The binder covers a largely nonpolar stretch of strands and loops on a tail protein from a viral metagenome, a surface bordered by several acidic side chains. Every structure and binding outcome described here is computed, and none has been measured.

Target sequence: MAETTFTVVECTKTGIPDISVHASHVDGTTITNADYGRIPNDGKVVLLVDAVAADTFTFTPVLDKYGRTETLAVPIVITDFGIIGPFNPEIWNQADGCVIFKLTTGGAVIMLAVRVGTPT

Starting binder sequence: SKKKKEELREYYSEMYEEIVELFQNYFKNLEKKDKKNLKRIKKWQKSFAKSLEEMRKNMEKQIKLVD

Backbone model:
């Protein structure tokens, strides 16, 4: 089982990189449904998704103190262009500070992790 | 705790407003640069607006889970 760790891009006052330039699809910018996506997360990160074909994201929460995951693990469907997040670190961060997810189909979405908010 | 919930709510409210503003500007600039694709750009805006609504709902769920 493989993992792909995303690099988080900073939002600036001039905006977000134009993800639509990559809508011509580059297979190397996505993951398969056999792999985990891994996003470093400080609570300010969102995932931008340009879906060439619709897919479903399943994020894995940290288990609550009673071992329940169903109230926290909610599938998210993206069909065209969307945004997922933010992720409260207390709910979603694994021990190393990352959130993890899987795709149901894989291979058909272009993803960019973006940190939102000004540094202060 | 009640204090933690209020802090997260304020934090997410500010973040949501910032995201809305950033993407309004993004789509406005994209429409200027690529007028021949206005139909596709409008489709993306509609899809993005839908995902923004889901994000707002998920923010509320996360706030409710804070101790």
């Amino acid at each position: 089982m493989a993992e792909t760790t995303f690099t988080v891009v900073e939002c600036t006052k001039t905006g977000i990189p134009d993800i639509s330039v990559h809508a011509s699809h580059v297979d190397g910018t996505t993951i398969t449904n056999a792999d985990y996506g891994r996003i470093p997360n400080d609570g300010k990160v969102v995932l931008l998704v340009d879906a060439v074909a619709a897919d479903t994201f399943t994020f894995t929460p940290v288990l609550d103190k009673y071992g329940r995951t169903e109230t926290l693990a909610v599938p998210i469907v993206i069909t065209d262009f969307g945004i997922i997040g933010p992720f409260n670190p207390e709910i979603w961060n694994q021990a190393d500070g990352c959130v993890i997810f899987k795709l149901t189909t894989g291979g058909a979405v272009i993803m960019l992790a973006v940190r939102v908010g000004t540094p202060t | 705790s009640k204090k933690k919930k209020e802090e997260l709510r304020e934090y997410y409210s500010e973040m949501y407003e910032e995201i809305v503003e950033l993407f309004q500007n993004y789509f406005k600039n994209l429409e200027k640069k690529d007028k021949k694709n206005l139909k596709r750009i409008k489709k993306w805006q509609k899809s993005f607006a839908k995902s923004l609504e889901e994000m707002r709902k998920n923010m509320e769920k996360q706030i409710k889970l804070v101790d």

The starting design, a 67-residue minibinder, lays two helices across the target surface that runs from Phe81 through Ile83 to Pro86. Each round modifies the baseline, meaning the best design so far. Substituted residues always belong to the binder.

Round 1 tests Lys43Arg in helix 2, where the lysine forms a salt bridge with target Asp80. With this substitution, the binder is predicted to hold the target just as firmly. Arginine keeps the bridge, suggesting that either cation serves. The baseline stands.

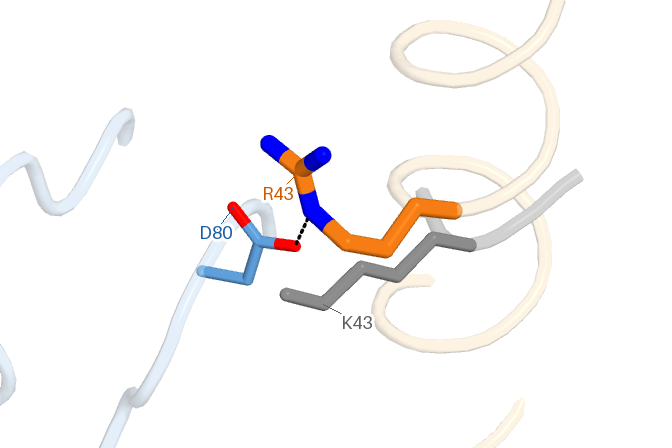
Lys43Arg beside target Asp80, with the old side chain in gray, the new one in orange and target residues in blue. Dashes in these pictures mark polar contacts in a single prediction; only those that persist from model to model count as bonds in the text.

Round 2 applies Lys4Asp to a helix 1 lysine that pairs with target Glu90. Predicted binding persists essentially unchanged. Aspartate finds no lasting partner, so the lost salt bridge probably contributes little. Lys4 is retained.

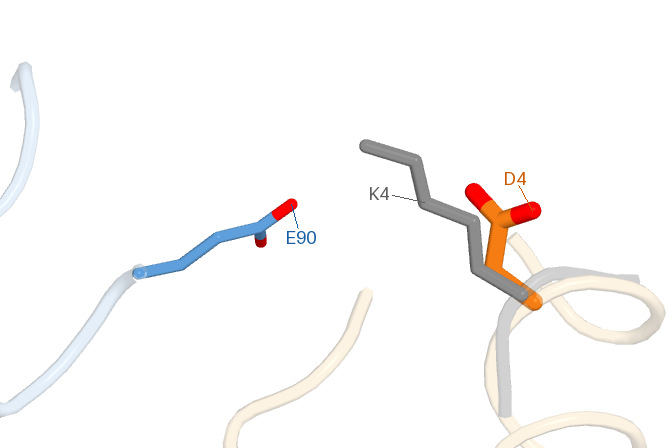
Lys4Asp and target Glu90.

Round 3 introduces Trp44Lys in helix 2, replacing a ring that rests on target Phe81. The variant's predicted binding outperforms the baseline. Lysine still lies against Phe81 and adds salt bridges to target Asp50 and Asp80, so a long cationic side chain appears to satisfy both the nonpolar and the acidic parts of this site. The variant becomes the baseline.

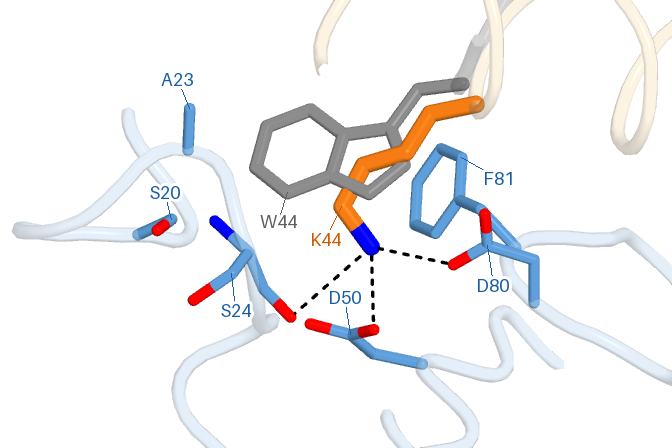
Trp44Lys with target Asp50, Asp80 and Phe81.

Round 4 combines Phe27Val/Lys61Ile/Gln62Val. Phe27 in helix 1 contacts target Phe81. In helix 2, Lys61 grazes target Thr71 and Val74, while Gln62 hydrogen-bonds to the target backbone at Pro86 and Asn88 and leans on Ile91. The variant is predicted to bind far less avidly than the baseline and is discarded. Val27 loses contact, Ile61 and Val62 only brush the target, and the binder shifts position. Lost packing and hydrogen bonds may both contribute.

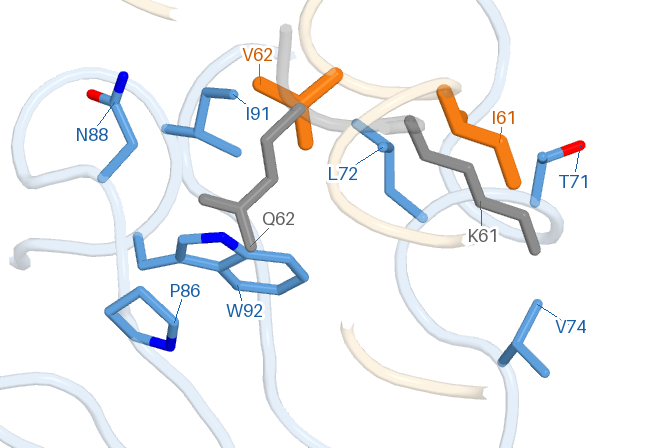
Gln62Val and Lys61Ile with target Thr71, Pro86, Asn88 and Ile91.

Round 5 tests Tyr12Gln/Glu18Asp/Phe27Tyr, all in helix 1. Tyr12 rests on target Pro86 and hydrogen-bonds to the Asn88 backbone, Glu18 lies against target Val116, and Phe27 meets target Phe81. The modelled binder holds the target less firmly, and the baseline stands. Gln12 makes no stable contact, the other two barely reach their partners, and binder Gln62 loses its backbone hydrogen bonds. No single substitution can be blamed.

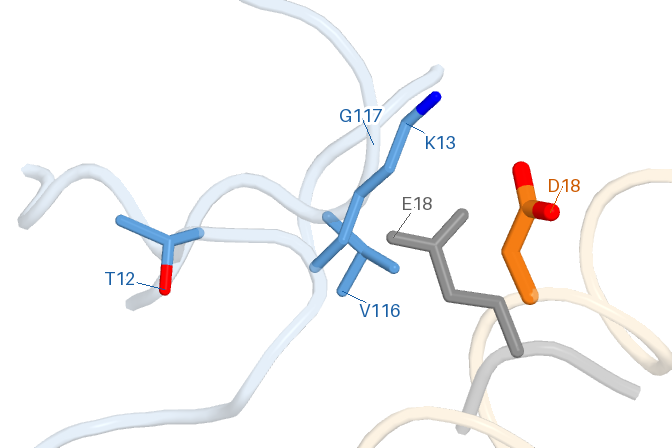
Glu18Asp with target Val116 and Gly117.

Round 6 applies Lys4Arg/Glu18Arg/Leu65Phe. In this baseline Lys4 has no steady partner, Glu18 contacts target Val116, and Leu65, near the end of helix 2, touches target Leu72 and Ile91. Binding is expected to stay about the same. On the target, Arg4 pairs with Glu90, Arg18 adds Pro119 and the Thr12 backbone, and Phe65 adds Arg68. These peripheral additions bring no evident net benefit and are not kept.

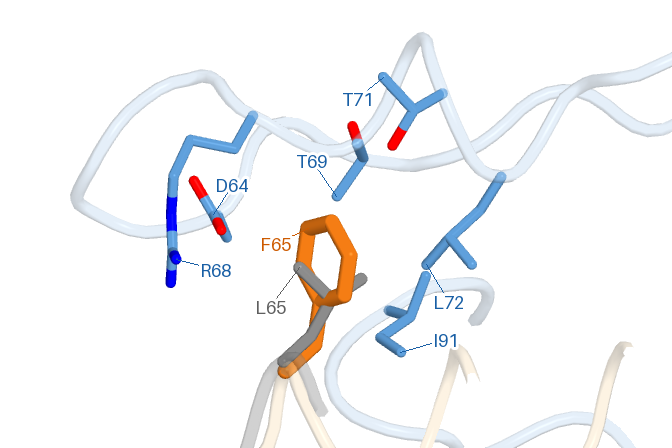
Leu65Phe with target Arg68, Leu72 and Ile91.

Round 7 introduces Tyr12Glu alone, at the ring that contacts target Pro86 and the Asn88 backbone. Predicted binding falls far below the baseline. Glutamate makes no lasting contact, the binder moves, and its Lys44 separates from target Asp80. Aromatic packing against the proline likely helps fix the binder's position, and Tyr12 stays.

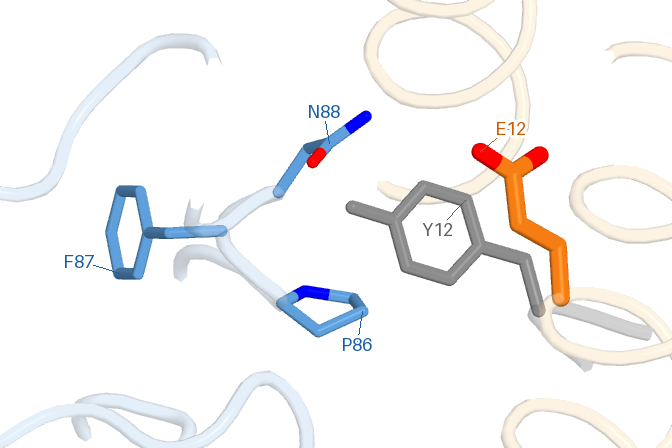
Tyr12Glu with target Pro86, Phe87 and Asn88.

Round 8 tests Tyr26Glu in helix 1, where the tyrosine only skims target Ile19, Ser20 and Phe81. The variant is predicted to bind about as well as the baseline, which stands. Glu26 settles against target Ile19, while binder Leu22 leaves target Ile16. The ring seems dispensable in this baseline.

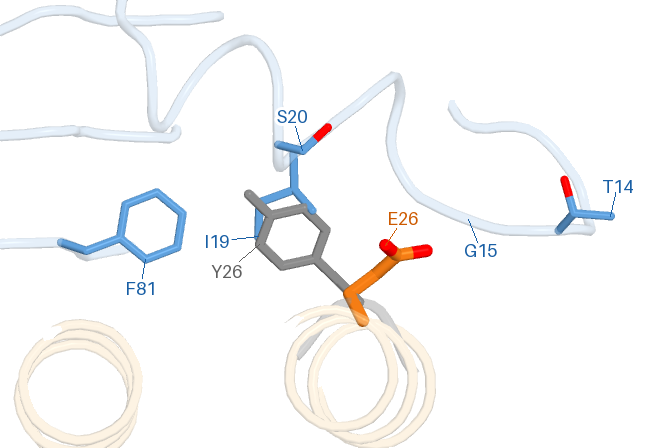
Tyr26Glu with target Ile19, Ser20 and Phe81.

Round 9 applies Phe27Glu to the neighbouring ring, which packs against target Phe81. The binder is predicted to hold the target less firmly, so Phe27 stays. Glutamate does not engage, and binder Phe23 loses target Ile16 and Leu48. Phe27 probably supports a nonpolar cluster that a carboxylate cannot.

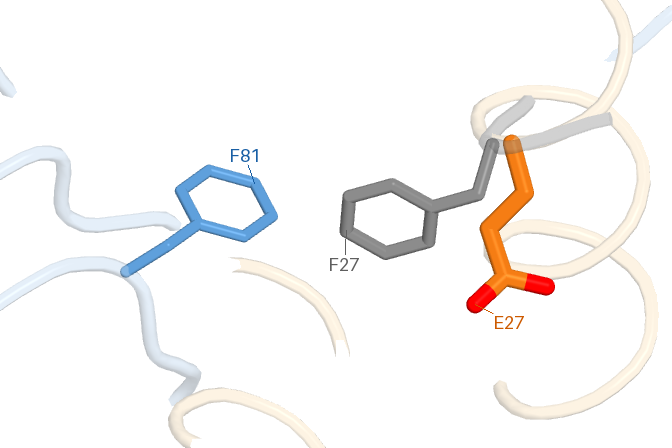
Phe27Glu and target Phe81.

Round 10 introduces Phe48Asn in helix 2. The phenylalanine covers target Phe81, Gly82 and Ile83, and its backbone hydrogen-bonds to that of Phe81. Predicted binding weakens, and the substitution is dropped. Asparagine preserves the backbone bond and the Phe81 contact but no longer covers Gly82 or Ile83, suggesting that this strand needs nonpolar bulk as well.

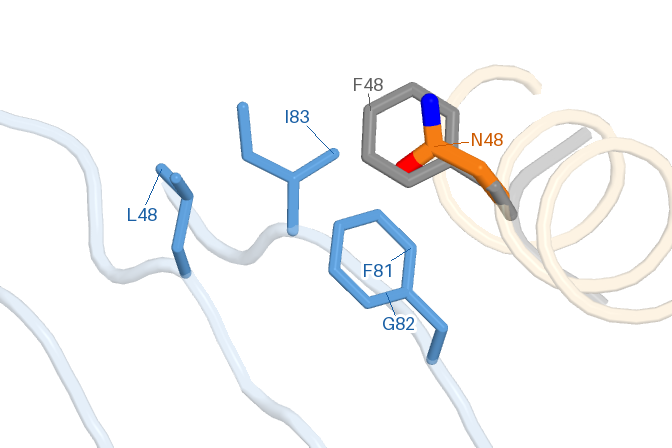
Phe48Asn with target Phe81, Gly82 and Ile83.

Round 11 combines Lys4Arg/Tyr12Arg/Leu65Met. Lys4 lacks a stable contact, Tyr12 engages target Pro86 and Asn88, and Leu65 touches target Leu72 and Ile91. The variant's predicted binding greatly underperforms the baseline, which stands. Arg4 reaches target Glu90 and Met65 trades target Ile91 for Thr71, but Arg12 has no steady partner. Given round 7, losing the tyrosine is the likeliest cause, although it is not isolated here.

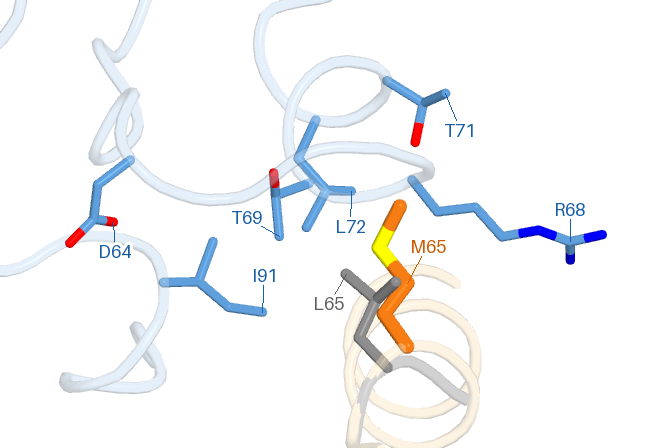
Leu65Met with target Thr71, Leu72 and Ile91.

Round 12 tests Glu18Met, at the helix 1 residue lying against target Val116. The variant is expected to bind about as avidly as the baseline and is not adopted. Methionine extends its packing to target Lys13 and Gly117, but extra nonpolar contact at this edge apparently adds little.

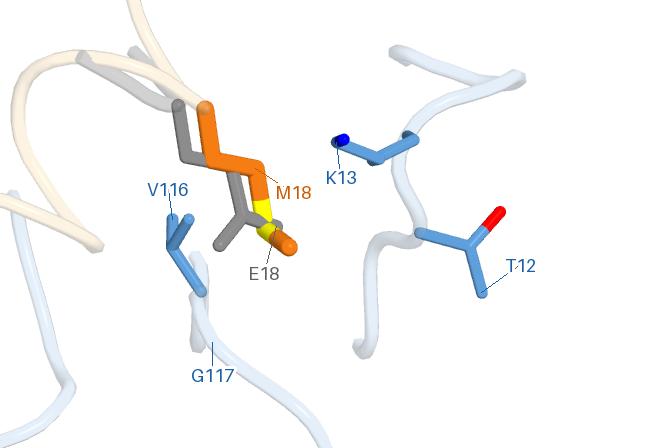
Glu18Met with target Lys13, Val116 and Gly117.

Round 13 applies Lys44Phe to the lysine that bridges target Asp50 and Asp80 and contacts Phe81. The modelled binder holds the target less firmly, so Lys44 stays. Phenylalanine forms no salt bridges and only grazes target Ala23 and Phe81. Both aromatic residues tried here trail lysine, which points to the value of its charge.

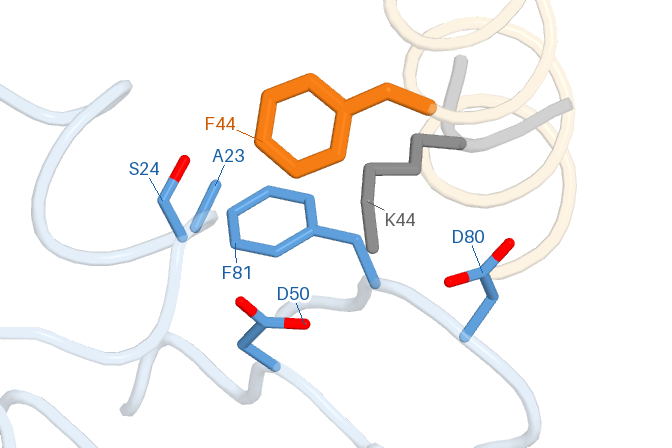
Lys44Phe with target Ala23, Asp50, Asp80 and Phe81.

Round 14 introduces Leu22Pro/Lys43Phe/Ser47Thr. Leu22 in helix 1 contacts target Cys11 and Ile16. In helix 2, Lys43 now only brushes target Asp80, and Ser47 hydrogen-bonds to the target's Phe81 backbone. Predicted binding weakens sharply, and the baseline stands. Phe43 and Thr47 both rest on Asp80, and Thr47 keeps the hydrogen bond. Pro22 retains only Ile16, and nearby helix 1 residues lose packing. Proline may distort the helix, but its effect is not isolated.

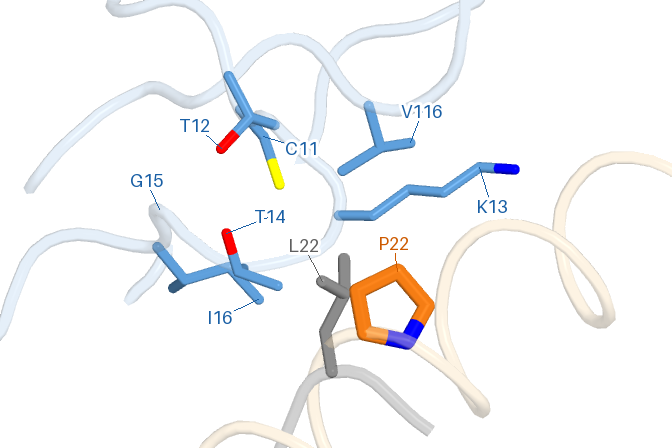
Leu22Pro with target Cys11 and Ile16.

Round 15 tests Glu18Tyr, again at the residue touching target Val116. Predicted binding parallels the baseline, and Glu18 stays. Tyrosine adds packing on target Cys11 and a hydrogen bond to the Thr12 backbone, while binder Tyr11 loses its bond to target Gly43. The position appears tolerant of quite different side chains.

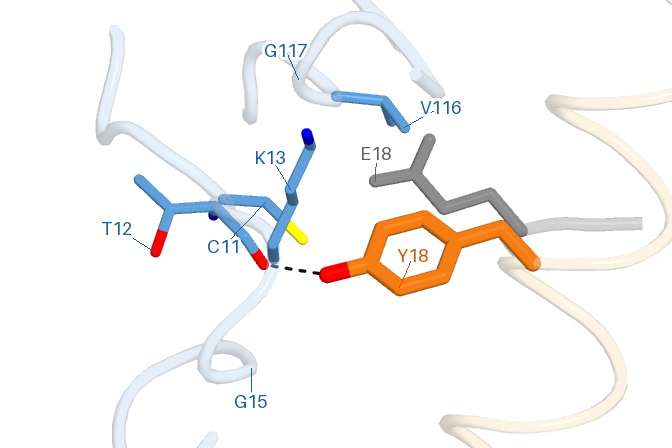
Glu18Tyr with target Cys11, Thr12 and Val116.

Round 16 combines Tyr12Met/Ile41Leu/Met59Gln. Tyr12 and the helix 2 residue Met59 both pack against target Pro86, with Tyr12 also bonding to the Asn88 backbone, whereas Ile41 has no stable target contact. The variant is predicted to bind much less avidly and is discarded. Met12 and Gln59 only skim Pro86, Leu41 remains unengaged, and binder Gln62 loses its bond to Pro86. A looser grip on this loop plausibly explains the decline.

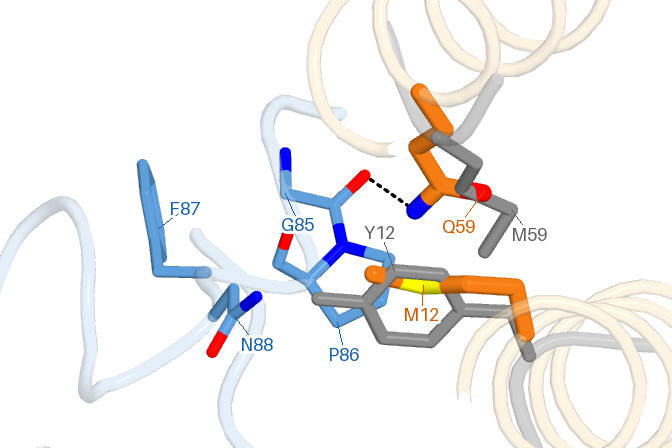
Met59Gln and Tyr12Met with target Gly85, Pro86 and Asn88.

Round 17 applies Phe23Met/Asn29Lys/Leu30Met in helix 1. Phe23 contacts target Ile16, Leu48 and Phe81, while the other two have no steady partners. The binder is predicted to hold the target more firmly, and this variant becomes the baseline. Met23 keeps Leu48 and Phe81, and Lys29 and Met30 lightly touch target Thr14 and Asp18, respectively. Binder Lys43 now rests on target Asp80, while binder Lys44 loses its bridge to it. These contacts do not clearly explain the gain, and no one substitution can be credited.

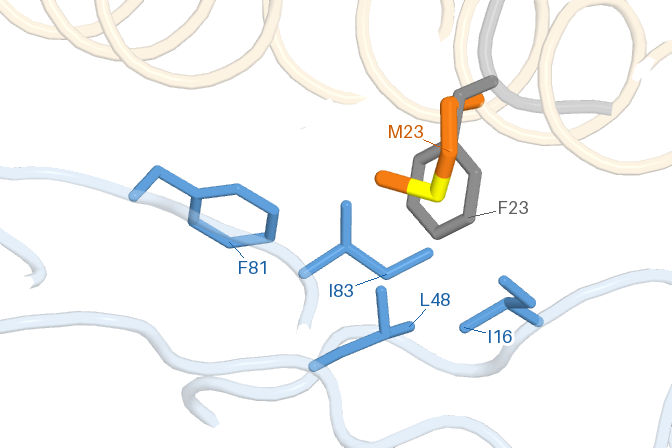
Phe23Met with target Ile16, Leu48, Phe81 and Ile83.

The best design overall carries Phe23Met/Asn29Lys/Leu30Met/Trp44Lys. It is predicted to bind better than the starting design, with a confidently modelled interface.

Final binder sequence: SKKKKEELREYYSEMYEEIVELMQNYFKKMEKKDKKNLKRIKKKQKSFAKSLEEMRKNMEKQIKLVD

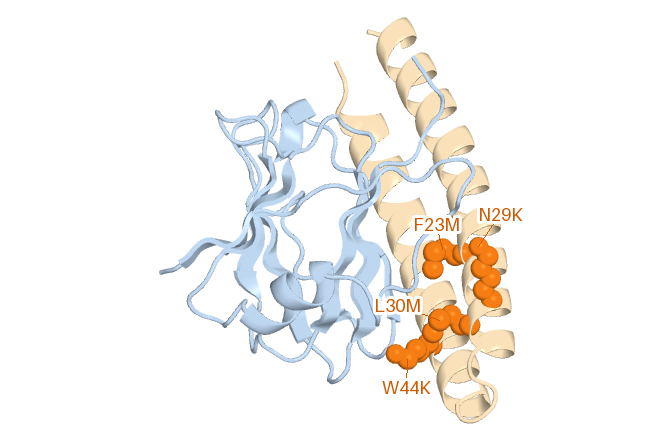
The final complex, with the target in pale blue, the binder in pale orange and side chains that differ from the start as orange spheres.

The predictions favor a binder that grips two neighbouring regions of this target. Around target Phe81 and Ile83, they favor phenylalanines at binder positions 27 and 48, alongside a nonpolar residue at 23 and a lysine at 44 that reaches target Asp50. At the target's Pro86 loop, they favor Tyr12, since every variant lacking it fares worse. Met59 packing and Gln62 backbone hydrogen bonds also appear worth keeping, although both were changed only in combinations.

Binder positions 4, 18, 26 and 43 look more permissive, and extra contacts at the rim do not reliably improve predicted binding. The predictions argue against acidic residues at 12 or 27, a small polar residue at 48, an aromatic ring at 44 and, less certainly, proline within helix 1.